# Mutating a minibinder against a DUF2513 protein

Our target is the DUF2513 domain-containing protein from Paracoccus alkenifer.

Target sequence: MEMGACPYVYLWGMPMRRDDDLIRRLMLDFEASQEFLLVCTPHNQSPHEERLKYYHLKLLADAGLLEESGSRGGIFRMTNAGHDFCAAIRDDAAWARTKAAAASVSGVGLSLLRDISMAFLRKKLSDLGVPLD

Starting binder: NSFSDEQLDEMMAQELADAAEDLHEYAEKKGGLDEKQIGRLVKNEYKQLKKRYALIKKKQKEAAEAAN

In silico complex, binder last:
């Protein structure tokens, strides 16, 4: 049974879809690691798991949450926006609220997912009396 | 195209050398990395490349068998 008419990004003959829980896991695992960089090199014959990981890292870089470097690509550094995103989604309940809010709107992109997560964090800070804006 | 085990080993070694070169270039141009950090990143990449090439070999074998 097919999902809706969302476009698929094909990499080396297999369809790729955004997996928001994988995005969360990748970001939190990277921030918690002892490494300054994450190396994930592209390859047309990589196992499916590696292709999915690279695809999601590219999406995170497109959204400004990571910065990709290297003459061949595949070297990632977390940006300050990436750290802010991790803080906003680190709590399981916060992540569940972010996903629920995103699910209420058809076609939510990664940039909107980030904005939703940050909006919840800003509301929490405002409720604590922290001046914003 | 299928590749011999020797060709696959050469491809894996080249990928690892390329990754190490890119990491040293990053350190030269942007800083923030020392040789210990590069060593750990290269070691981690080698572990991932071993997994990648094991699966490439498995898929080549499966494809060759399916063509019978």
């Amino acid at each position: 049974m097919e999902m809706g008419a969302c476009p698929y990004v094909y990499l080396w003959g297999m369809p790729m879809r955004r997996d928001d829980d994988l995005i969360r896991r990748l970001m939190l695992d990277f921030e918690a690691s002892q490494e300054f960089l994450l190396v994930c090199t592209p390859h047309n014959q990589s196992p499916h798991e590696e292709r999915l990981k690279y695809y999601h890292l590219k999406l995170l870089a497109d959204a400004g949450l990571l910065e990709e470097s290297g003459s061949r690509g595949g070297i990632f550094r977390m940006t300050n926006a990436g750290h802010d995103f991790c803080a906003a989604i680190r709590d399981d309940a916060a992540w569940a609220r972010t996903k629920a809010a995103a699910a209420s709107v058809s076609g939510v992109g990664l940039s909107l997912l980030r904005d939703i997560s940050m909006a919840f964090l800003r509301k929490k800070l405002s409720d604590l009396g922290v001046p914003l804006d | 195209n299928s590749f011999s085990d020797e060709q696959l080993d050469e491809m894996m070694a080249q990928e690892l050398a390329d990754a190490a070169e890119d990491l040293h270039e990053y350190a030269e141009k942007k800083g923030g990395l020392d040789e210990k950090q590069i060593g750990r990143l290269v070691k981690n990449e080698y572990k991932q490349l071993k997994k990648r090439y094991a699966l490439i070999k498995k898929k080549q074998k499966e494809a060759a068998e399916a063509a019978n």

Every structure and binding effect here is a model prediction, and none is an experimental measurement.

## L33I and Y53W

We check L33I and Y53W together in silico, and they look like a downgrade. In the starting binder, loop residue L33 rests against target F36 and L37, while Y53, on the second helix, just grazes target H43. The variant cannot be placed on the target with confidence. Either the altered branching or the bulkier ring could be responsible, so the start remains our working design.

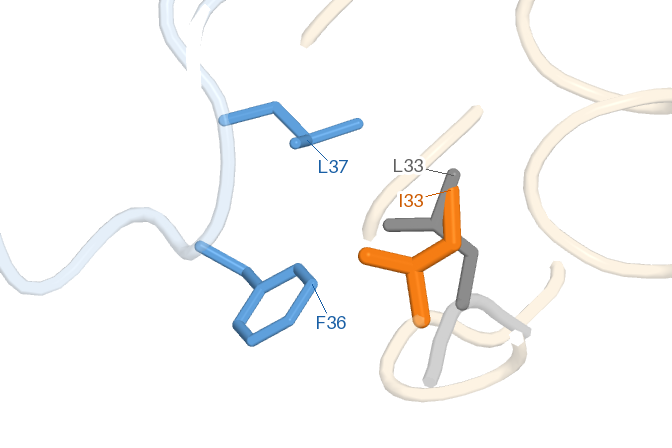
L33I beside target F36 and L37, with the old side chain in gray, the new one in orange and target residues in blue. In every panel, a dashed line is a polar contact in that particular model; the discussion ignores those that don't recur across predictions.

## R40K and I56E

With R40K and I56E, both on the second helix, predicted binding holds about steady. Lysine still lies against target E35 but lacks arginine's salt bridge, and position 56 moves from target Q45 to P47. The binder shifts, losing hydrogen bonds to target S69 and T41 while gaining contacts with Q45, T41 and S46 through its first helix. Perhaps these changes cancel. We keep neither mutation.

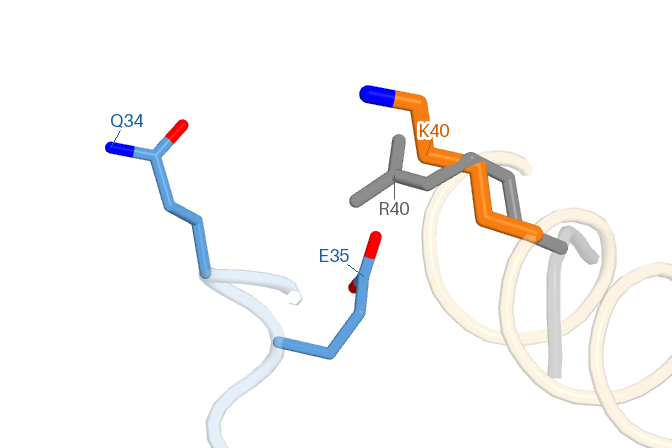
R40K near target Q34 and E35.

## L23Q

For the L23Q variant, binding is expected to deteriorate. L23, on the first helix, sits against target V39 and I75, and with glutamine there is no reliable pose. A polar amide is likely a poor partner for those hydrocarbon side chains. Leucine stays.

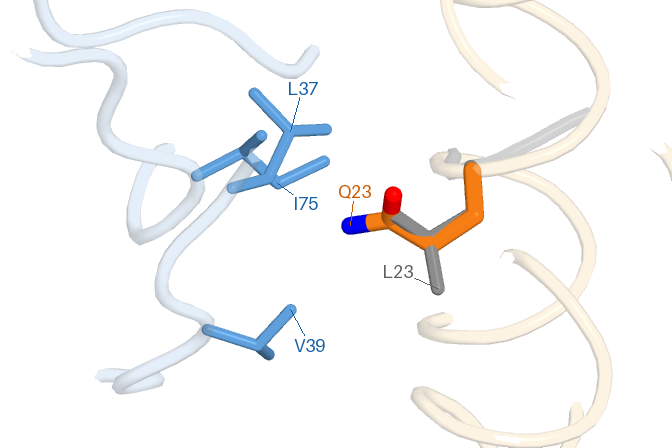
L23Q laid onto the earlier pose, with target L37, V39 and I75.

## R52V

Run through the same calculation, R52V looks like a step down. Consider what R52 does from the second helix: it hydrogen-bonds to target T41, backbone included, and to S46, lies against H43, S46 and P47, and forms a salt bridge with E50. Valine is short and uncharged, with no side-chain hydrogen bonding. The pose becomes uncertain, and we keep arginine.

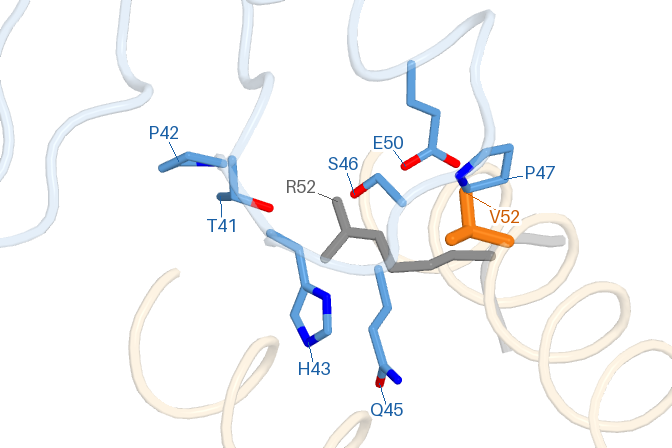
R52V laid onto the earlier pose, among target T41, H43, S46, P47 and E50.

## R52L

With R52L, predicted binding also weakens, and again no dependable pose emerges. Leucine reaches farther than valine, but it cannot supply the hydrogen bonds or pair with target E50 either. We can infer that hydrophobic bulk does not replace arginine here, and the working design is unchanged.

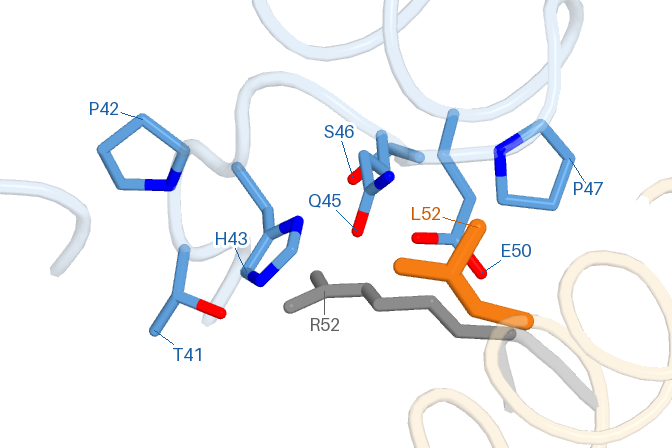
R52L laid onto the earlier pose, with target T41, H43, S46, P47 and E50.

## L23F

The L23F variant is predicted to bind less well. Phenylalanine keeps leucine's contacts with target V39 and I75, but binder L41 loses target E35 and V39, and binder R52 loses a hydrogen bond to T41. The ring may be too bulky for its neighbors. Taken with L23Q, this suggests that both size and hydrophobicity matter, so we stay with leucine.

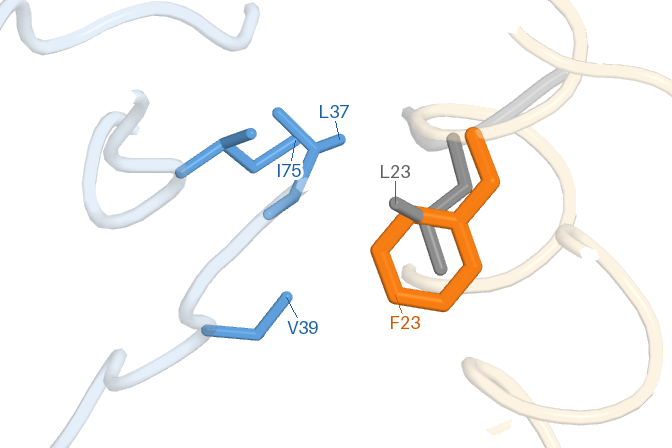
L23F against target L37, V39 and I75.

## E15D

We test E15D in silico, and it looks like an upgrade. This first-helix residue hydrogen-bonds to target H43 both before and after it is shortened. Binder F3 now meets target Q45, although L23, L33 and L41 give up target I75, F36 and V39, respectively. A shorter, less flexible acid may hold its bond at lower cost, but the contacts alone do not explain the gain. D15 enters the working design.

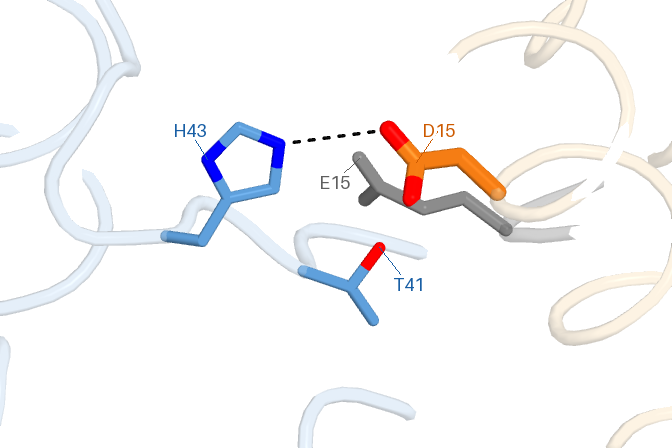
E15D near target T41 and H43.

## Q37R

With Q37R, binding is predicted to weaken. Q37, on the second helix, only brushes target F36. Arginine settles against that ring and forms a salt bridge with target E35, and binder L33 regains F36 as well. Notice that the design gains contacts and still fares worse, for reasons they do not reveal. We leave it behind.

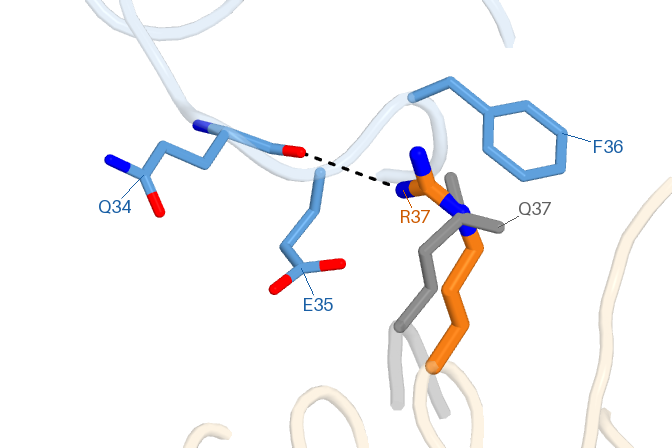
Q37R beside target Q34, E35 and F36.

## L33Y, Q48K and I56V

For the variant with L33Y, Q48K and I56V, computed binding declines. Tyrosine at 33 trades target L37 for F36. Position 48, on the second helix, goes from skimming target E50 to hydrogen-bonding with the backbone of V39, while the smaller valine at 56 scarcely reaches Q45. Despite some gains elsewhere, binder F3, Y26 and L55 lose target Q45, F36 and P47, respectively. We cannot single out a cause, and we drop all three.

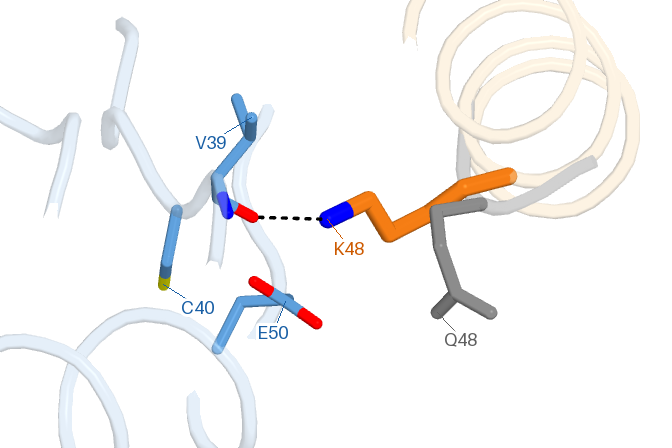
Q48K with target V39, C40 and E50.

## L41H

Checked computationally, L41H looks like a major downgrade. From the second helix, L41 nestles against target E35 and L37, whereas histidine finds no lasting partner. The binder shifts, and its F3, D15 and L23 lose target Q45, H43 and V39. A polar ring apparently cannot seat this helix as leucine does, so L41 stays.

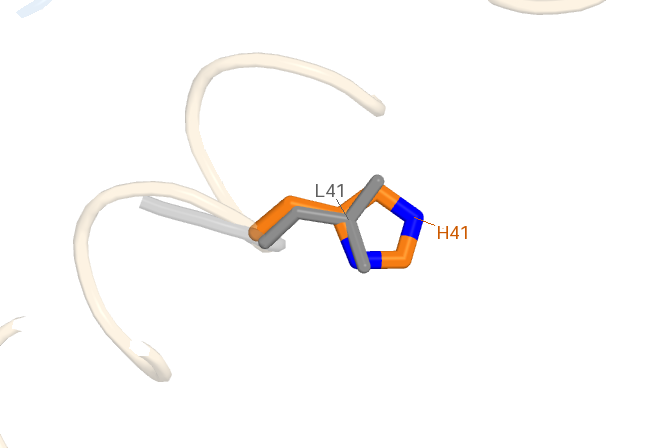
L41H with the old binder laid onto the new pose, where no target residue is close enough to be drawn.

## F3Y and D22E

With F3Y and D22E, predicted binding weakens sharply. In the working design, F3, near the N-terminus, leans on target Q45, and D22, on the first helix, forms a salt bridge with target R72. We add only a hydroxyl and a methylene, yet the model can no longer settle on a pose. The fit may be exacting at either site, and we keep neither mutation.

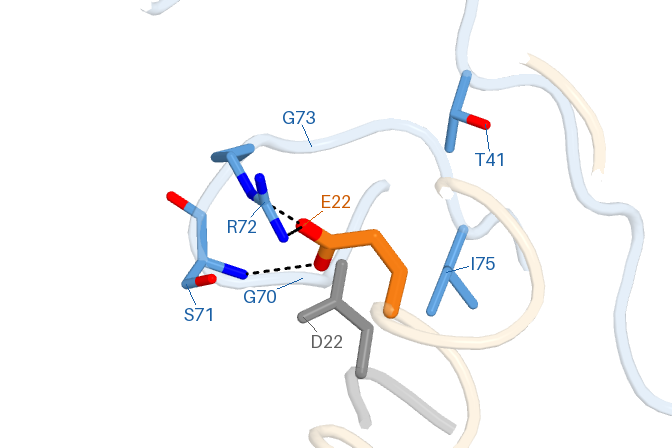
D22E near target S71, R72 and I75.

## Y26M, E45I and Q48K

For the variant combining Y26M, E45I and Q48K, binding is expected to deteriorate a great deal. Y26, on the first helix, spans target F36, L37, S69 and I75. On the second helix, E45 only skims target V39 and T41, and Q48 skims E50. No trustworthy pose remains after the changes. Losing the broad aromatic ring is a plausible cause, though it is not tested alone. We discard the set.

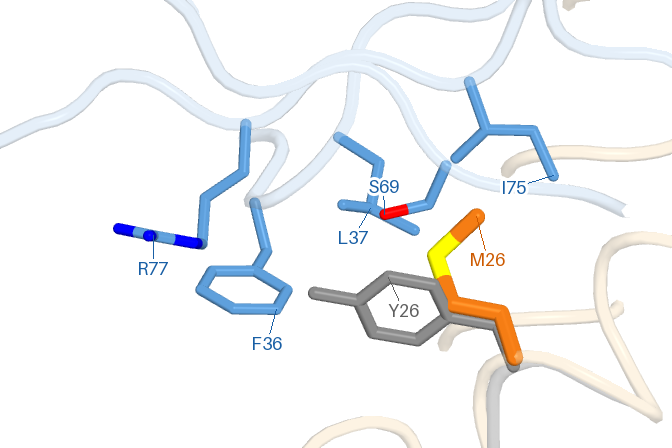
Y26M laid onto the earlier pose, with target F36, L37, S69, I75 and R77.

## E25M

In silico, E25M looks like a step backward. E25, on the first helix, makes only glancing contact with target S71, and methionine makes no stable contact with the target. Binder D22 picks up a hydrogen bond to S71, so the contacts offer little explanation. Perhaps this peripheral spot suits a charged side chain better. We keep glutamate.

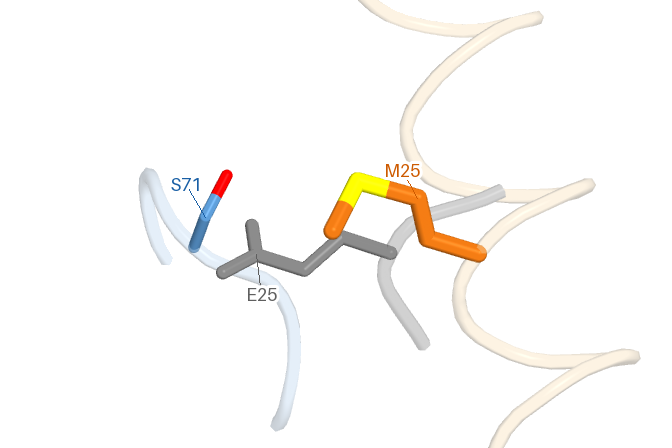
E25M near target S71.

## L33V

With L33V, modelled binding weakens. Valine touches target L37 just as leucine does. Binder D22, L23 and L41 gain contacts with target S71, I75 and V39, while F3 loses Q45. That exchange does not clearly account for the result, though a β-branched residue may suit the binder's loop less well. Leucine remains.

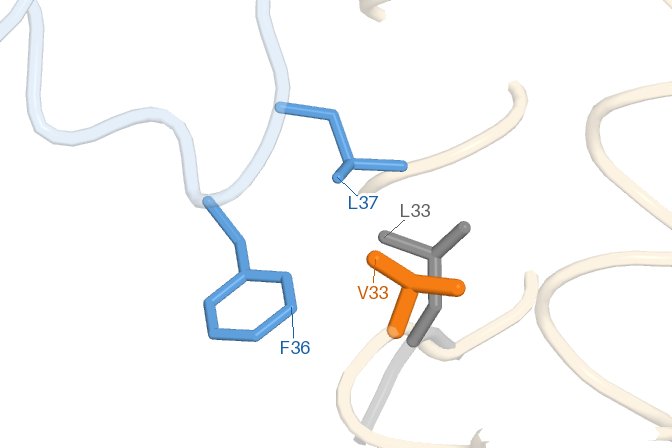
L33V beside target F36 and L37.

## D15R, E21Q and L33F

For the variant with D15R, E21Q and L33F, binding is predicted to worsen. Arginine at 15 leaves target H43 to lie against T41 and pair with E50. On the same helix, glutamine at 21 gives up the salt bridge to target R72. Phenylalanine at 33 reaches target F36 as well as L37. The pose moves, bringing new contacts with target P47 and V39 but pulling binder Y26 off F36 and S69. The new arrangement seems not to repay its losses, and we set all three aside.

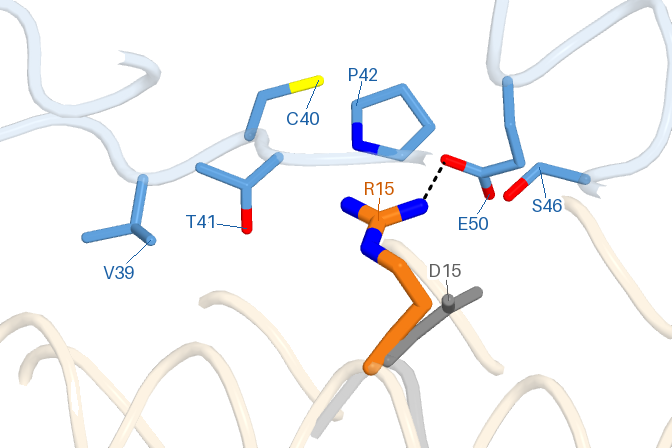
D15R with the old binder laid onto the new pose, near target T41, S46 and E50.

## A17R and D18N

We check A17R and D18N in silico, and the first-helix pair looks like an upgrade. Position 17 has no consistent target contact as either residue. Position 18 stays against target R72, exchanging a salt bridge for a hydrogen bond. With binder E21 and D22 already pairing with R72, a neutral amide might ease the crowding of negative charge, or R17 might help the helix itself. We cannot divide the credit, and both join the working design.

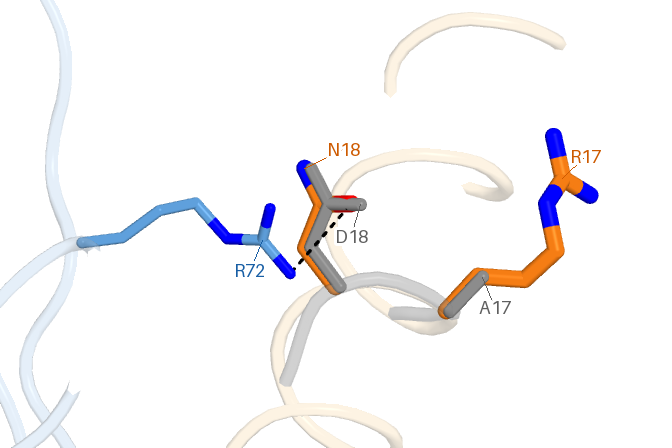
D18N and A17R, with target R72.

## M12K, Q37M and E45H

With M12K, Q37M and E45H, predicted binding improves. Position 12, on the first helix, makes no regular target contact before or after. Methionine at 37 lies against target F36, which glutamine only brushed. Arginine reached that ring too and fared worse, so an uncharged side chain may be preferable. Histidine at 45 turns glutamate's faint contacts into packing against target V39 and a hydrogen bond to T41. No mutation is isolated here, and we carry all three forward.

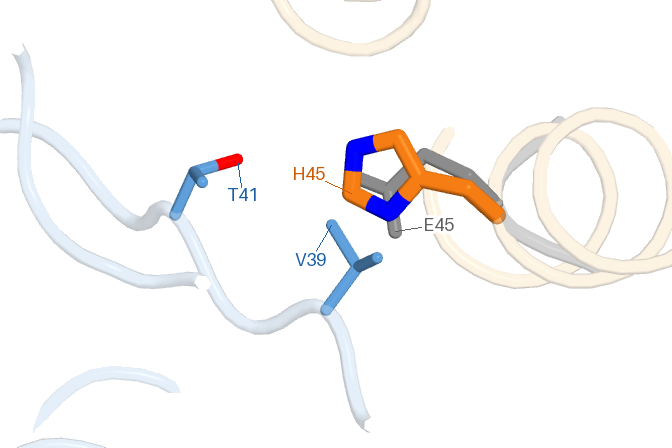
E45H with target V39 and T41.

## K30H, R52M and Y53R

For the variant with K30H, R52M and Y53R, modelled binding falls steeply. On the first helix, K30 has a salt bridge to target E67, whereas histidine merely grazes S69. Methionine at 52 still touches target E50 but loses arginine's salt bridge and hydrogen bonds. Y53, which by now hydrogen-bonds to target H43, becomes an arginine with no persistent partner. Binder D15 loses H43 too, and a new hydrogen bond from binder N44 to target E35 seems little compensation. The result fits the earlier R52 substitutions, though any of these mutations may contribute. We keep none.

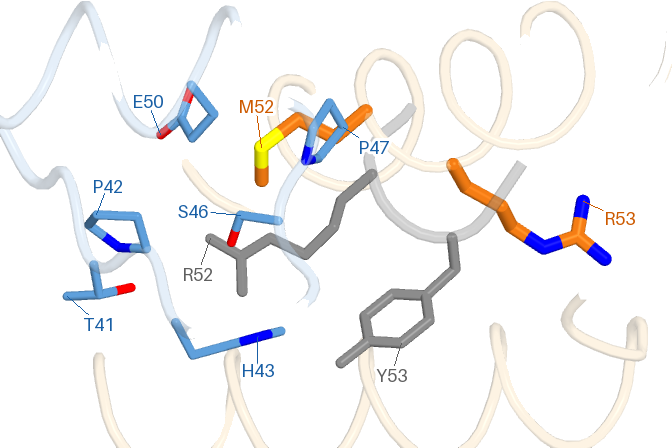
R52M and Y53R, with target T41, H43, S46, P47 and E50.

## The resulting design

Our best design carries M12K, E15D, A17R, D18N, Q37M and E45H. Its predicted binding is far better than that of the start, and its interface is modelled with confidence.

Final binder: NSFSDEQLDEMKAQDLRNAAEDLHEYAEKKGGLDEKMIGRLVKNHYKQLKKRYALIKKKQKEAAEAAN

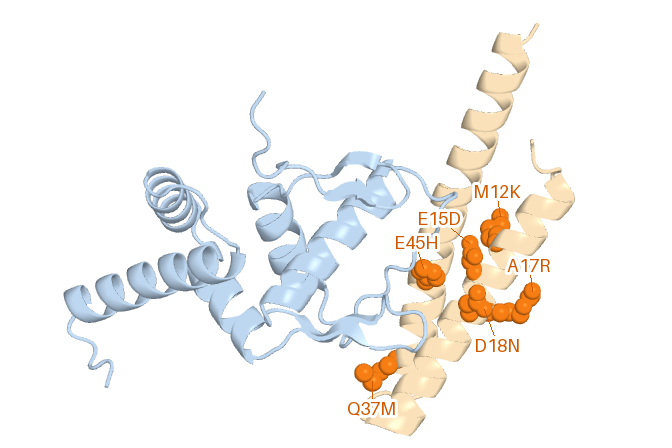
The whole final complex, with the target in pale blue, the binder in pale orange and side chains that differ from the start as orange spheres.

So what does this target want? Across its F36, L37, V39 and I75, the predictions favor well-fitted, largely hydrophobic side chains. That means binder leucines at 23, 33 and 41, each supported by single mutations, along with Y26 and M37, for which the evidence comes from combinations.

Along the target's T41 to E50 stretch, they favor precise polar contacts. Binder R52 supplies reach, charge and hydrogen bonds, D15 and Y53 bond to target H43, and H45 bonds to T41. Binder F3, L55 and I56 add packing on target Q45 and P47.

Elsewhere, the best model matches charges. Binder E21 and D22 pair with target R72, assisted by neutral N18, while binder K30, R40 and K51 meet target E67, E35 and E49. The R40 bridge may be dispensable, since one design loses it with little net change.

The predictions argue against a hydrophobic residue at 52, glutamine or phenylalanine at 23, histidine at 41, valine at 33, arginine at 37 and methionine at 25. They also warn us against chasing contacts for their own sake, because a mutation can add them and still be expected to bind less well.